A tyrosine on a strand of the type I-B CRISPR-associated protein Cas5 from Bacillus marks the site considered here, which also takes in a helix and neighboring loops. The binder is a 65-residue minibinder. All structures and effects are derived by computation, not from experiment.

Target sequence: MSANAALRVELYQQTACYKKPMAQKAKETYPLPPYSTVKGFLHYVLDANELIPMEISIQGTHEGKLFDLQTHHFYKSKEVTTMPMHVHMLKEISLIFHVRAEQSVLEQLQTALENINEAPSIGRREDLAVIENVKLVTLNERHTKEILTLKNDIYVPRYSIADRLDYMNYKGISYRLNTVYQVKQGIRTWETVQTQFFRKGEGLNSPQYMEDEDGHIVFFHAL

Starting binder: MRKLYNVYIKDSEGKFLDEDAVKLKDPDDIKQYALDFGFFKAIDDKTFLGYDDDNEKLVMIFEER

Folding the sequences together gives this model.
């Protein structure tokens, strides 16, 4: 029986804004990078020339939101109309990605991240990410009959919890997160996954889940 | 100073698939925008490749308004 291996990537960002693709009027940040953003980052690091099969889990923490009030000028006839607009950012972000893929891909990714010359960005160009740790880890399947208390903010694909979720009094925030662009029969669409966002400290009732050797709770989505 | 760009997504045959508009400051901001949506391979400062779920090429193109 093969070990269930993943690459764990730990990152820090001082600030970030994570946006929905092709949403010109979106001013709010997602609480964690969406799957498409993490996919883009990982493929860039790998210098990929095609979509590489992988599964991704996304979790982390942050110390709060910033609301950056920006002034917009509208010129209408001879009057200037000024409107304040709020731009949302997260601050002091710690991210943890787990990546499951072919072993050679995990080793290439580990090498590329360990040898990175300049801080990459996740979100806006100025949202620099510091790679704090990169580790190959072993995953174990877990099941509990009790409430599992989450240790970080985390995306959980709805299909991972739909039949086993016996709600506590709190529910996470639902998102439709973009994963990969799909072009079928001339109809354009983003493939999305129904995802539940849970905050650190929230509970899942009697889940099946994966846990790495250092106790990180992991919920994958395949890309 | 940020400039307004039209953003287009086209398939490998040049068929228009999607569009948006975004304010971006410089070529590195453009690259990062494309990267955040999975267009991780640069052809030039304003043209980026991505792939759909069948590994067919898509292109994201930025044009200043």
């Amino acid at each position: 029986m093969s070990a269930n291996a993943a690459l764990r990537v730990e990152l820090y960002q001082q600030t970030a804004c994570y946006k929905k693709p092709m949403a010109q009027k979106a001013k709010e940040t997602y609480p964690l990078p969406p799957y498409s953003t993490v996919k883009g980052f990982l493929h860039y690091v790998l210098d990929a020339n095609e979509l590489i099969p992988m599964e991704i889990s996304i979790q982390g923490t942050h110390e709060g939101k910033l609301f950056d009030l920006q002034t917009h000028h509208f010129y209408k006839s001879k009057e200037v109309t000024t409107m304040p607009m709020h731009v949302h950012m997260l601050k002091e972000i710690s991210l943890i990605f787990h990546v499951r893929a072919e072993q050679s891909v995990l080793e290439q990714l580990q090498t590329a991240l360990e040898n990175i010359n300049e801080a990459p960005s996740i979100g806006r160009r100025e949202d620099l990410a510091v790679i704090e740790n990169v580790k190959l880890v072993t995953l174990n399947e877990r099941h509990t009959k009790e409430i599992l208390t989450l240790k970080n903010d985390i995306y959980v694909p709805r299909y991972s919890i739909a039949d086993r979720l016996d709600y506590m009094n709190y529910k996470g925030i639902s998102y439709r997160l973009n994963t990969v662009y799909q072009v079928k029969q001339g109809i354009r669409t983003w493939e999305t996954v129904q995802t539940q966002f849970f905050r650190k400290g929230e509970g899942l009732n009697s889940p099946q889940y994966m846990e790495d050797e250092d106790g990180h709770i992991v919920f994958f989505h395949a890309l | 100073m940020r400039k307004l760009y039209n953003v287009y997504i086209k398939d490998s045959e040049g068929k228009f698939l999607d569009e948006d508009a975004v304010k971006l400051k410089d070529p590195d901001d453009i690259k990062q925008y494309a990267l955040d949506f999975g267009f991780f391979k640069a052809i030039d400062d304003k043209t980026f490749l991505g792939y759909d779920d069948d590994n067919e090429k898509l292109v994201m193109i930025f044009e200043e308004r």

That tyrosine, target Y181, initially touches binder I9, D52 and L58, while the binder's helix lies against target T37, G40, Y44 and the S121–R125 loop. Each step makes substitutions in the best design so far and is compared with it.

In step 1, the variant F37R/K41M/Y51Q gives a large loss in predicted affinity. Beforehand, F37 rests against target K20, P21 and W190, K41 forms a salt bridge with target D47, and Y51 hydrogen-bonds to the target N49 backbone. The variant cannot be placed reliably, so a penalty for putting charge beside proline and tryptophan is only an inference.

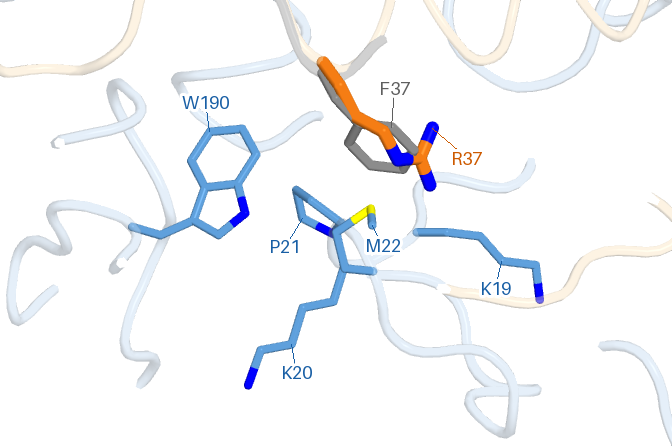
F37R laid onto the earlier pose near target K20, P21 and W190, with the old side chain gray, the new one orange and target residues blue. Throughout, dashed lines are the polar contacts of just the one model drawn; the text follows the consensus of the predictions, so the two can differ.

In step 2, predicted affinity following D36N/F40Y/D53K increases, and these substitutions are carried forward. N36 keeps the hydrogen bonds to target T37 and G123. Y40 retains the ring contacts with target H43, Y44 and A48 and adds a hydrogen bond to the E50 backbone. K53 replaces repulsion from target E191 with a salt bridge, and its backbone pairs with that of Y181. The changes at 40 and 53 both plausibly help, but neither is isolated.

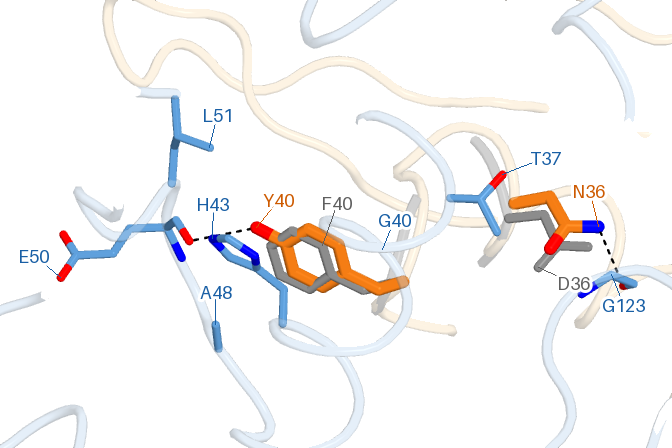
F40Y and D36N with target T37, H43, A48, E50 and G123.

At step 3, D18E appears to hurt modelled binding. The longer acid still touches target M22 and now bonds to Y181 and R188, but binder D52 loses its own salt bridge to that arginine. The acids may compete for one partner in this design.

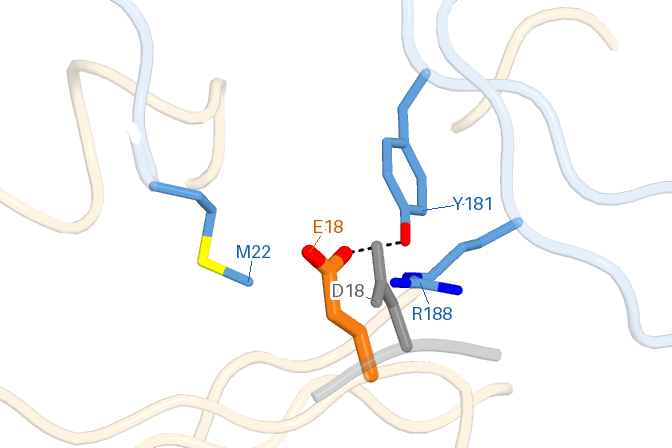
D18E with target M22, Y181 and R188.

In step 4, the variant D28T/N36T/L58M gives a large predicted loss, with no dependable binding geometry. It removes the acid paired with target R125, the amide bonded to the G123 backbone and the leucine against Y181 and R188. The β-branched threonines may also suit the binder's helix poorly.

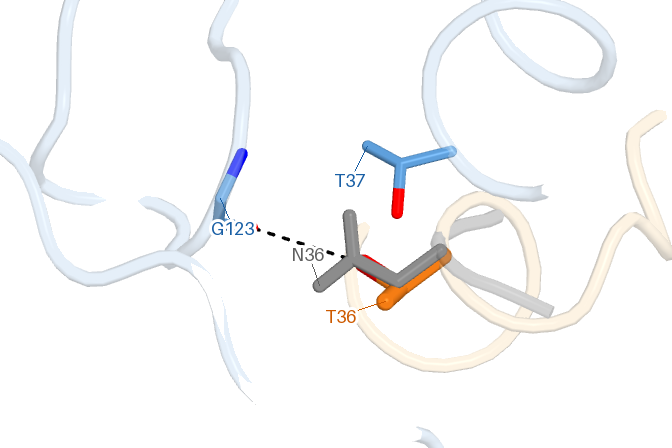
N36T with target T37 and G123.

In step 5, computed affinity following L35Y/N36M/D54G decreases sharply, and the new contacts are undetermined. L35 had fitted against target G40 and Y44, where tyrosine may be too bulky, and methionine cannot reproduce the N36 hydrogen bond to target G123. D54 had only grazed target V183.

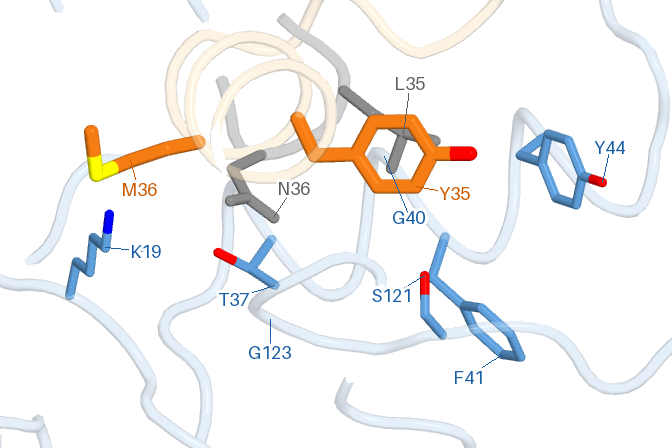
N36M and L35Y with target T37, G40, Y44 and G123.

At step 6, F37E/D52F/N55V appears to hurt predicted binding severely, and the binder shifts. Residue 37 leaves target K20, P21 and W190 for Y181 and R188. F52 cannot keep the salt bridge to target R188, and V55 touches target V183 instead of bonding to the L51 backbone. As with arginine earlier, a charge at binder position 37 seems a poor replacement for nonpolar contact.

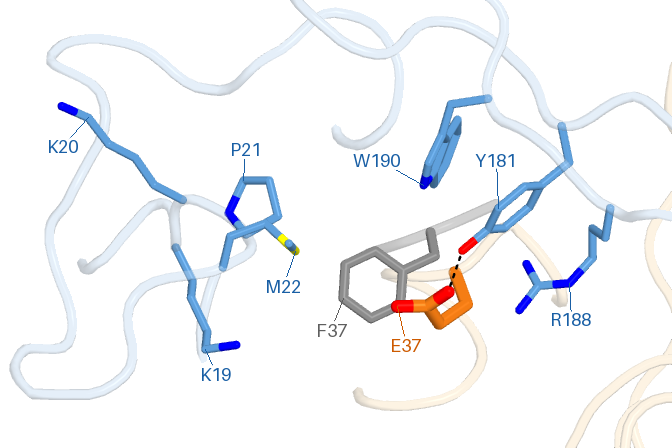
F37E with target P21, Y181, R188 and W190.

In step 7, the variant K31W/L35Y/Y40W gives a loss in predicted affinity. W31 touches target Y44 without the lysine's hydrogen bond, Y35 reaches target F41 and S121, and W40 bonds to the backbone of target A48 instead of E50. Binder Q32 loses its hydrogen bonds to target S121 and G123, suggesting that the larger rings disturb the seating of the helix.

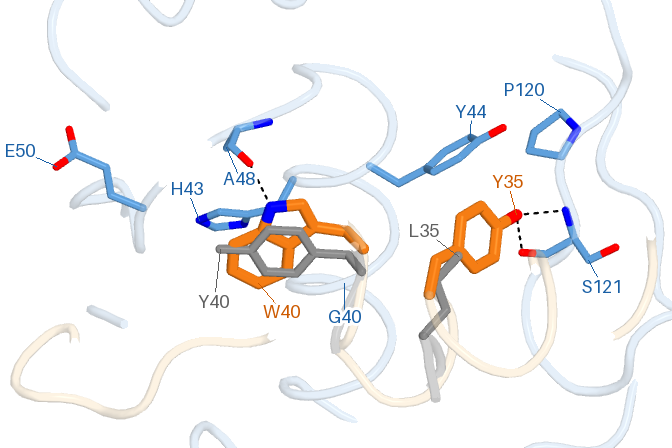
Y40W and L35Y with target H43, Y44, A48 and S121.

In step 8, expected affinity following D29E/Q32K/Y40T decreases greatly, and no trustworthy complex emerges. D29 had touched target R125. Lysine probably cannot match the bonding of the Q32 amide to the target loop backbone, and threonine lacks the ring that covers target H43, Y44 and A48.

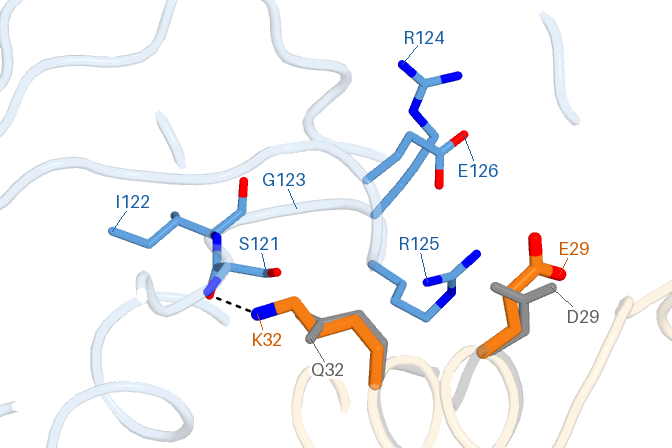
Q32K and D29E with target S121, G123, R125 and E126.

At step 9, D28L/Q32N/D52N appears to hurt modelled binding badly, leaving the binder's placement uncertain. The charges that paired D28 with target R125 and D52 with target R188 are gone. N32 keeps an amide but may be too short to reach the backbone of target S121 and G123.

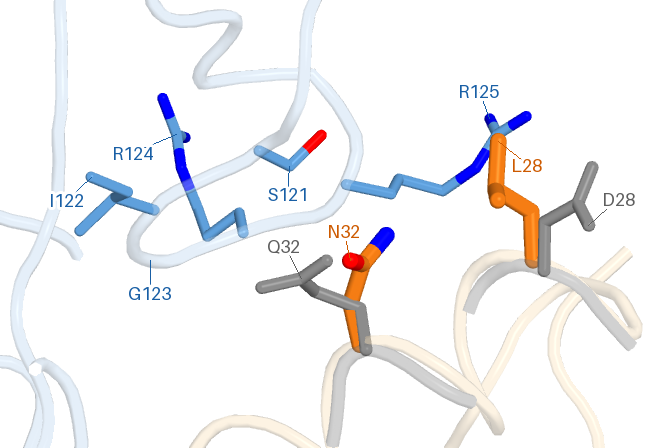
Q32N and D28L with target S121, G123 and R125.

In step 10, the variant D18E/F37L/Y51F gives a gain in predicted affinity and is carried forward. L37 stays on target P21, exchanges K20 and W190 for M22, and bonds through its backbone to R188. F51 gives up the hydroxyl bond to target N49 but remains against N49, E50 and L51, adding a backbone bond to Y181. Residue 18 leaves target M22 and has no lasting partner. Since D18E alone was unfavorable, the gain probably involves the other substitutions.

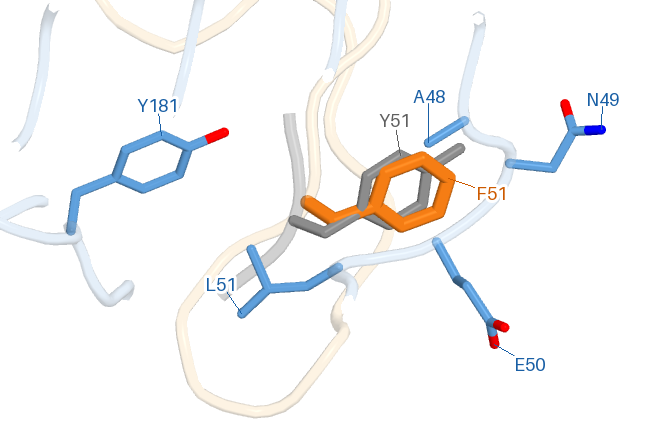
Y51F with target N49, E50, L51 and Y181.

In step 11, predicted affinity following K31Y/L37F/F51Y decreases sharply. Y31 loses the lysine's hold on target Y44, which binder L35 also leaves. F37 lacks the leucine's contacts with target P21 and M22, and Y51 loses target L51 without recovering its bond to N49. The reversions cannot be separated from the effect of K31Y.

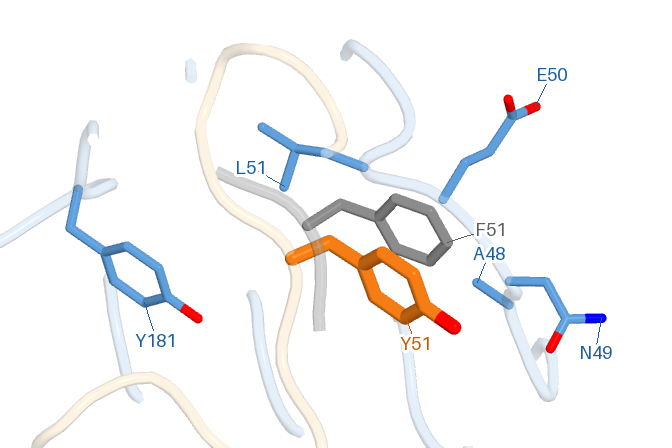
F51Y with target N49, E50, L51 and Y181.

At step 12, K23F appears to help modelled binding and is retained. The lysine had touched and hydrogen-bonded to target Y75, whereas the phenylalanine lies against target H73 and V80. This lone substitution accounts for the gain, probably by covering nonpolar strand surface, even though binder Y40 and K41 lose bonds to the backbone of target A48 and D47, respectively.

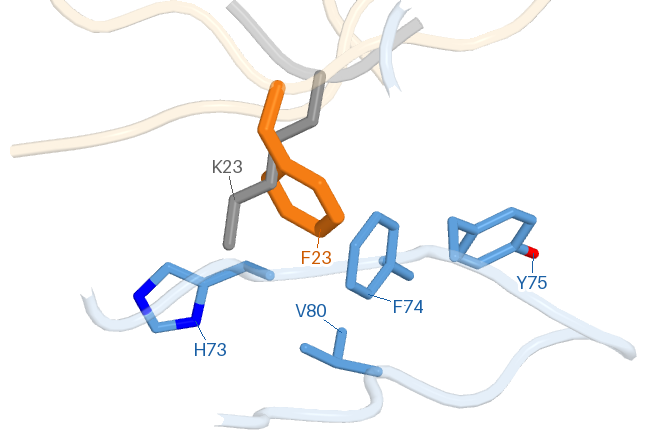
K23F with target H73, Y75 and V80.

In step 13, the variant R2T/E18Y/D26Q gives approximate parity in predicted affinity and is not adopted. R2 had only brushed target H73, D26 had no stable partner, and E18 had by now formed a salt bridge with target R188. None of the replacements engages the target steadily, so that bridge is perhaps dispensable, or offset by new contacts such as binder I9 on target R188.

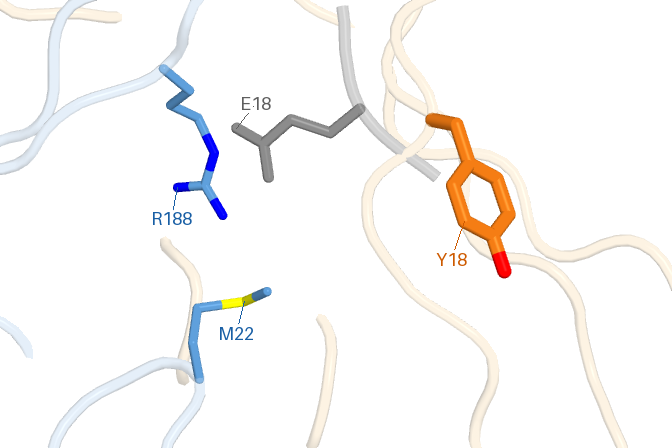
E18Y with target M22 and R188.

In step 14, computed affinity following L37F/Y40L/K53D decreases greatly, and the complex cannot be modelled with confidence. The variant enlarges the side chain at target P21 and M22, removes the ring on H43 and Y44 along with its bond to E50, and presumably restores repulsion from E191.

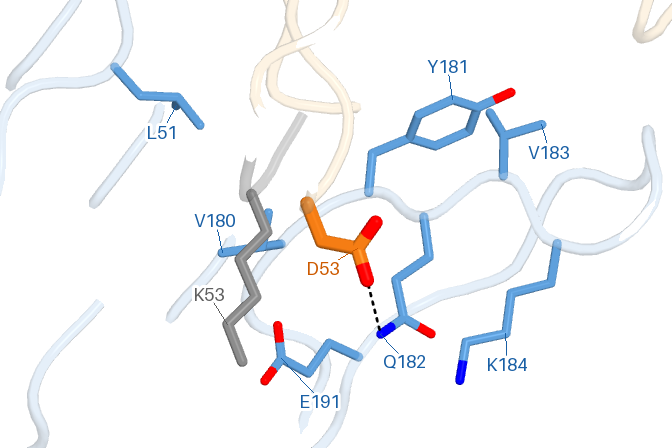
K53D with target V180, Y181, Q182 and E191.

At step 15, F23P/Q32V/K53D appears to hurt predicted binding severely, and the binder moves. P23 loses target H73 and V80, while V32 touches target R124 and R125 without the glutamine's hydrogen bonds. D53 finds a salt bridge with target K184 but sits near the like charge of E191. Any of these changes could contribute.

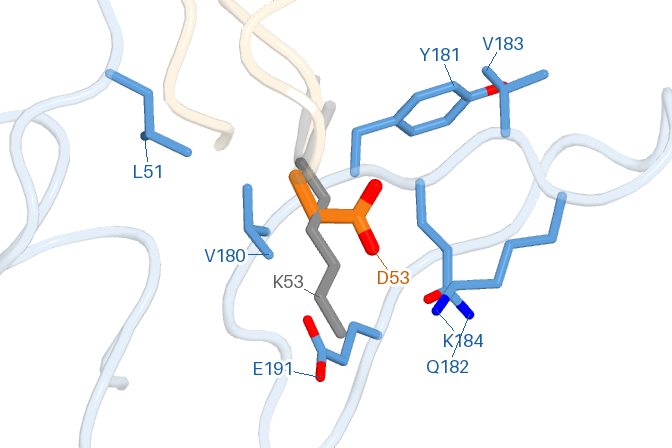
K53D with target Y181, Q182, K184 and E191.

The best design overall is that of step 12, which carries D18E, K23F, D36N, F37L, F40Y, Y51F and D53K and is predicted to bind far better than the start.

Final binder: MRKLYNVYIKDSEGKFLEEDAVFLKDPDDIKQYALNLGFYKAIDDKTFLGFDKDNEKLVMIFEER

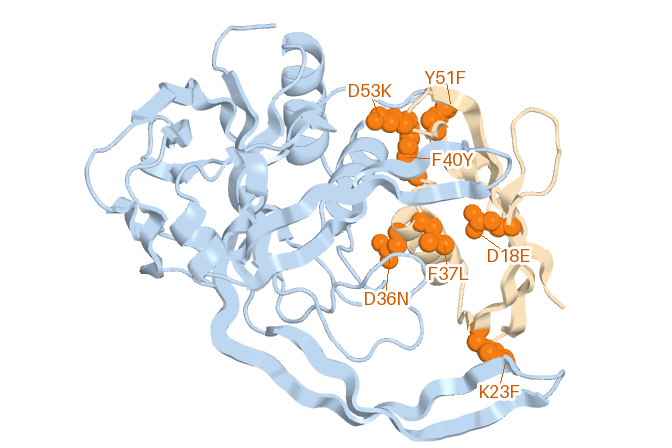
The whole final complex, with the target pale blue, the binder pale orange and side chains that differ from the start as orange spheres.

Against this target, the predictions favor a binder helix with amides (Q32 and N36) for the backbone of target S121 and G123, an acid (D28) for target R125, and moderately sized aliphatic side chains, L35 for target G40 and Y44 and L37 for target P21 and M22. On the binder's strands they favor aromatic rings: Y40 against target H43, Y44 and A48, F51 against target N49 and E50, and F23 against target H73 and V80. Target Y181 is held by backbone hydrogen bonds from binder G38, F51 and K53, and the positive charge of K53 complements target E191.

The predictions disfavor binders with a charge at 37, an acid at 53, large rings at 31 or 35, threonine or methionine at 36, or a replacement for Q32 or Y40. Among the gains only K23F is isolated, so the other preferences are inferences from substitutions made together.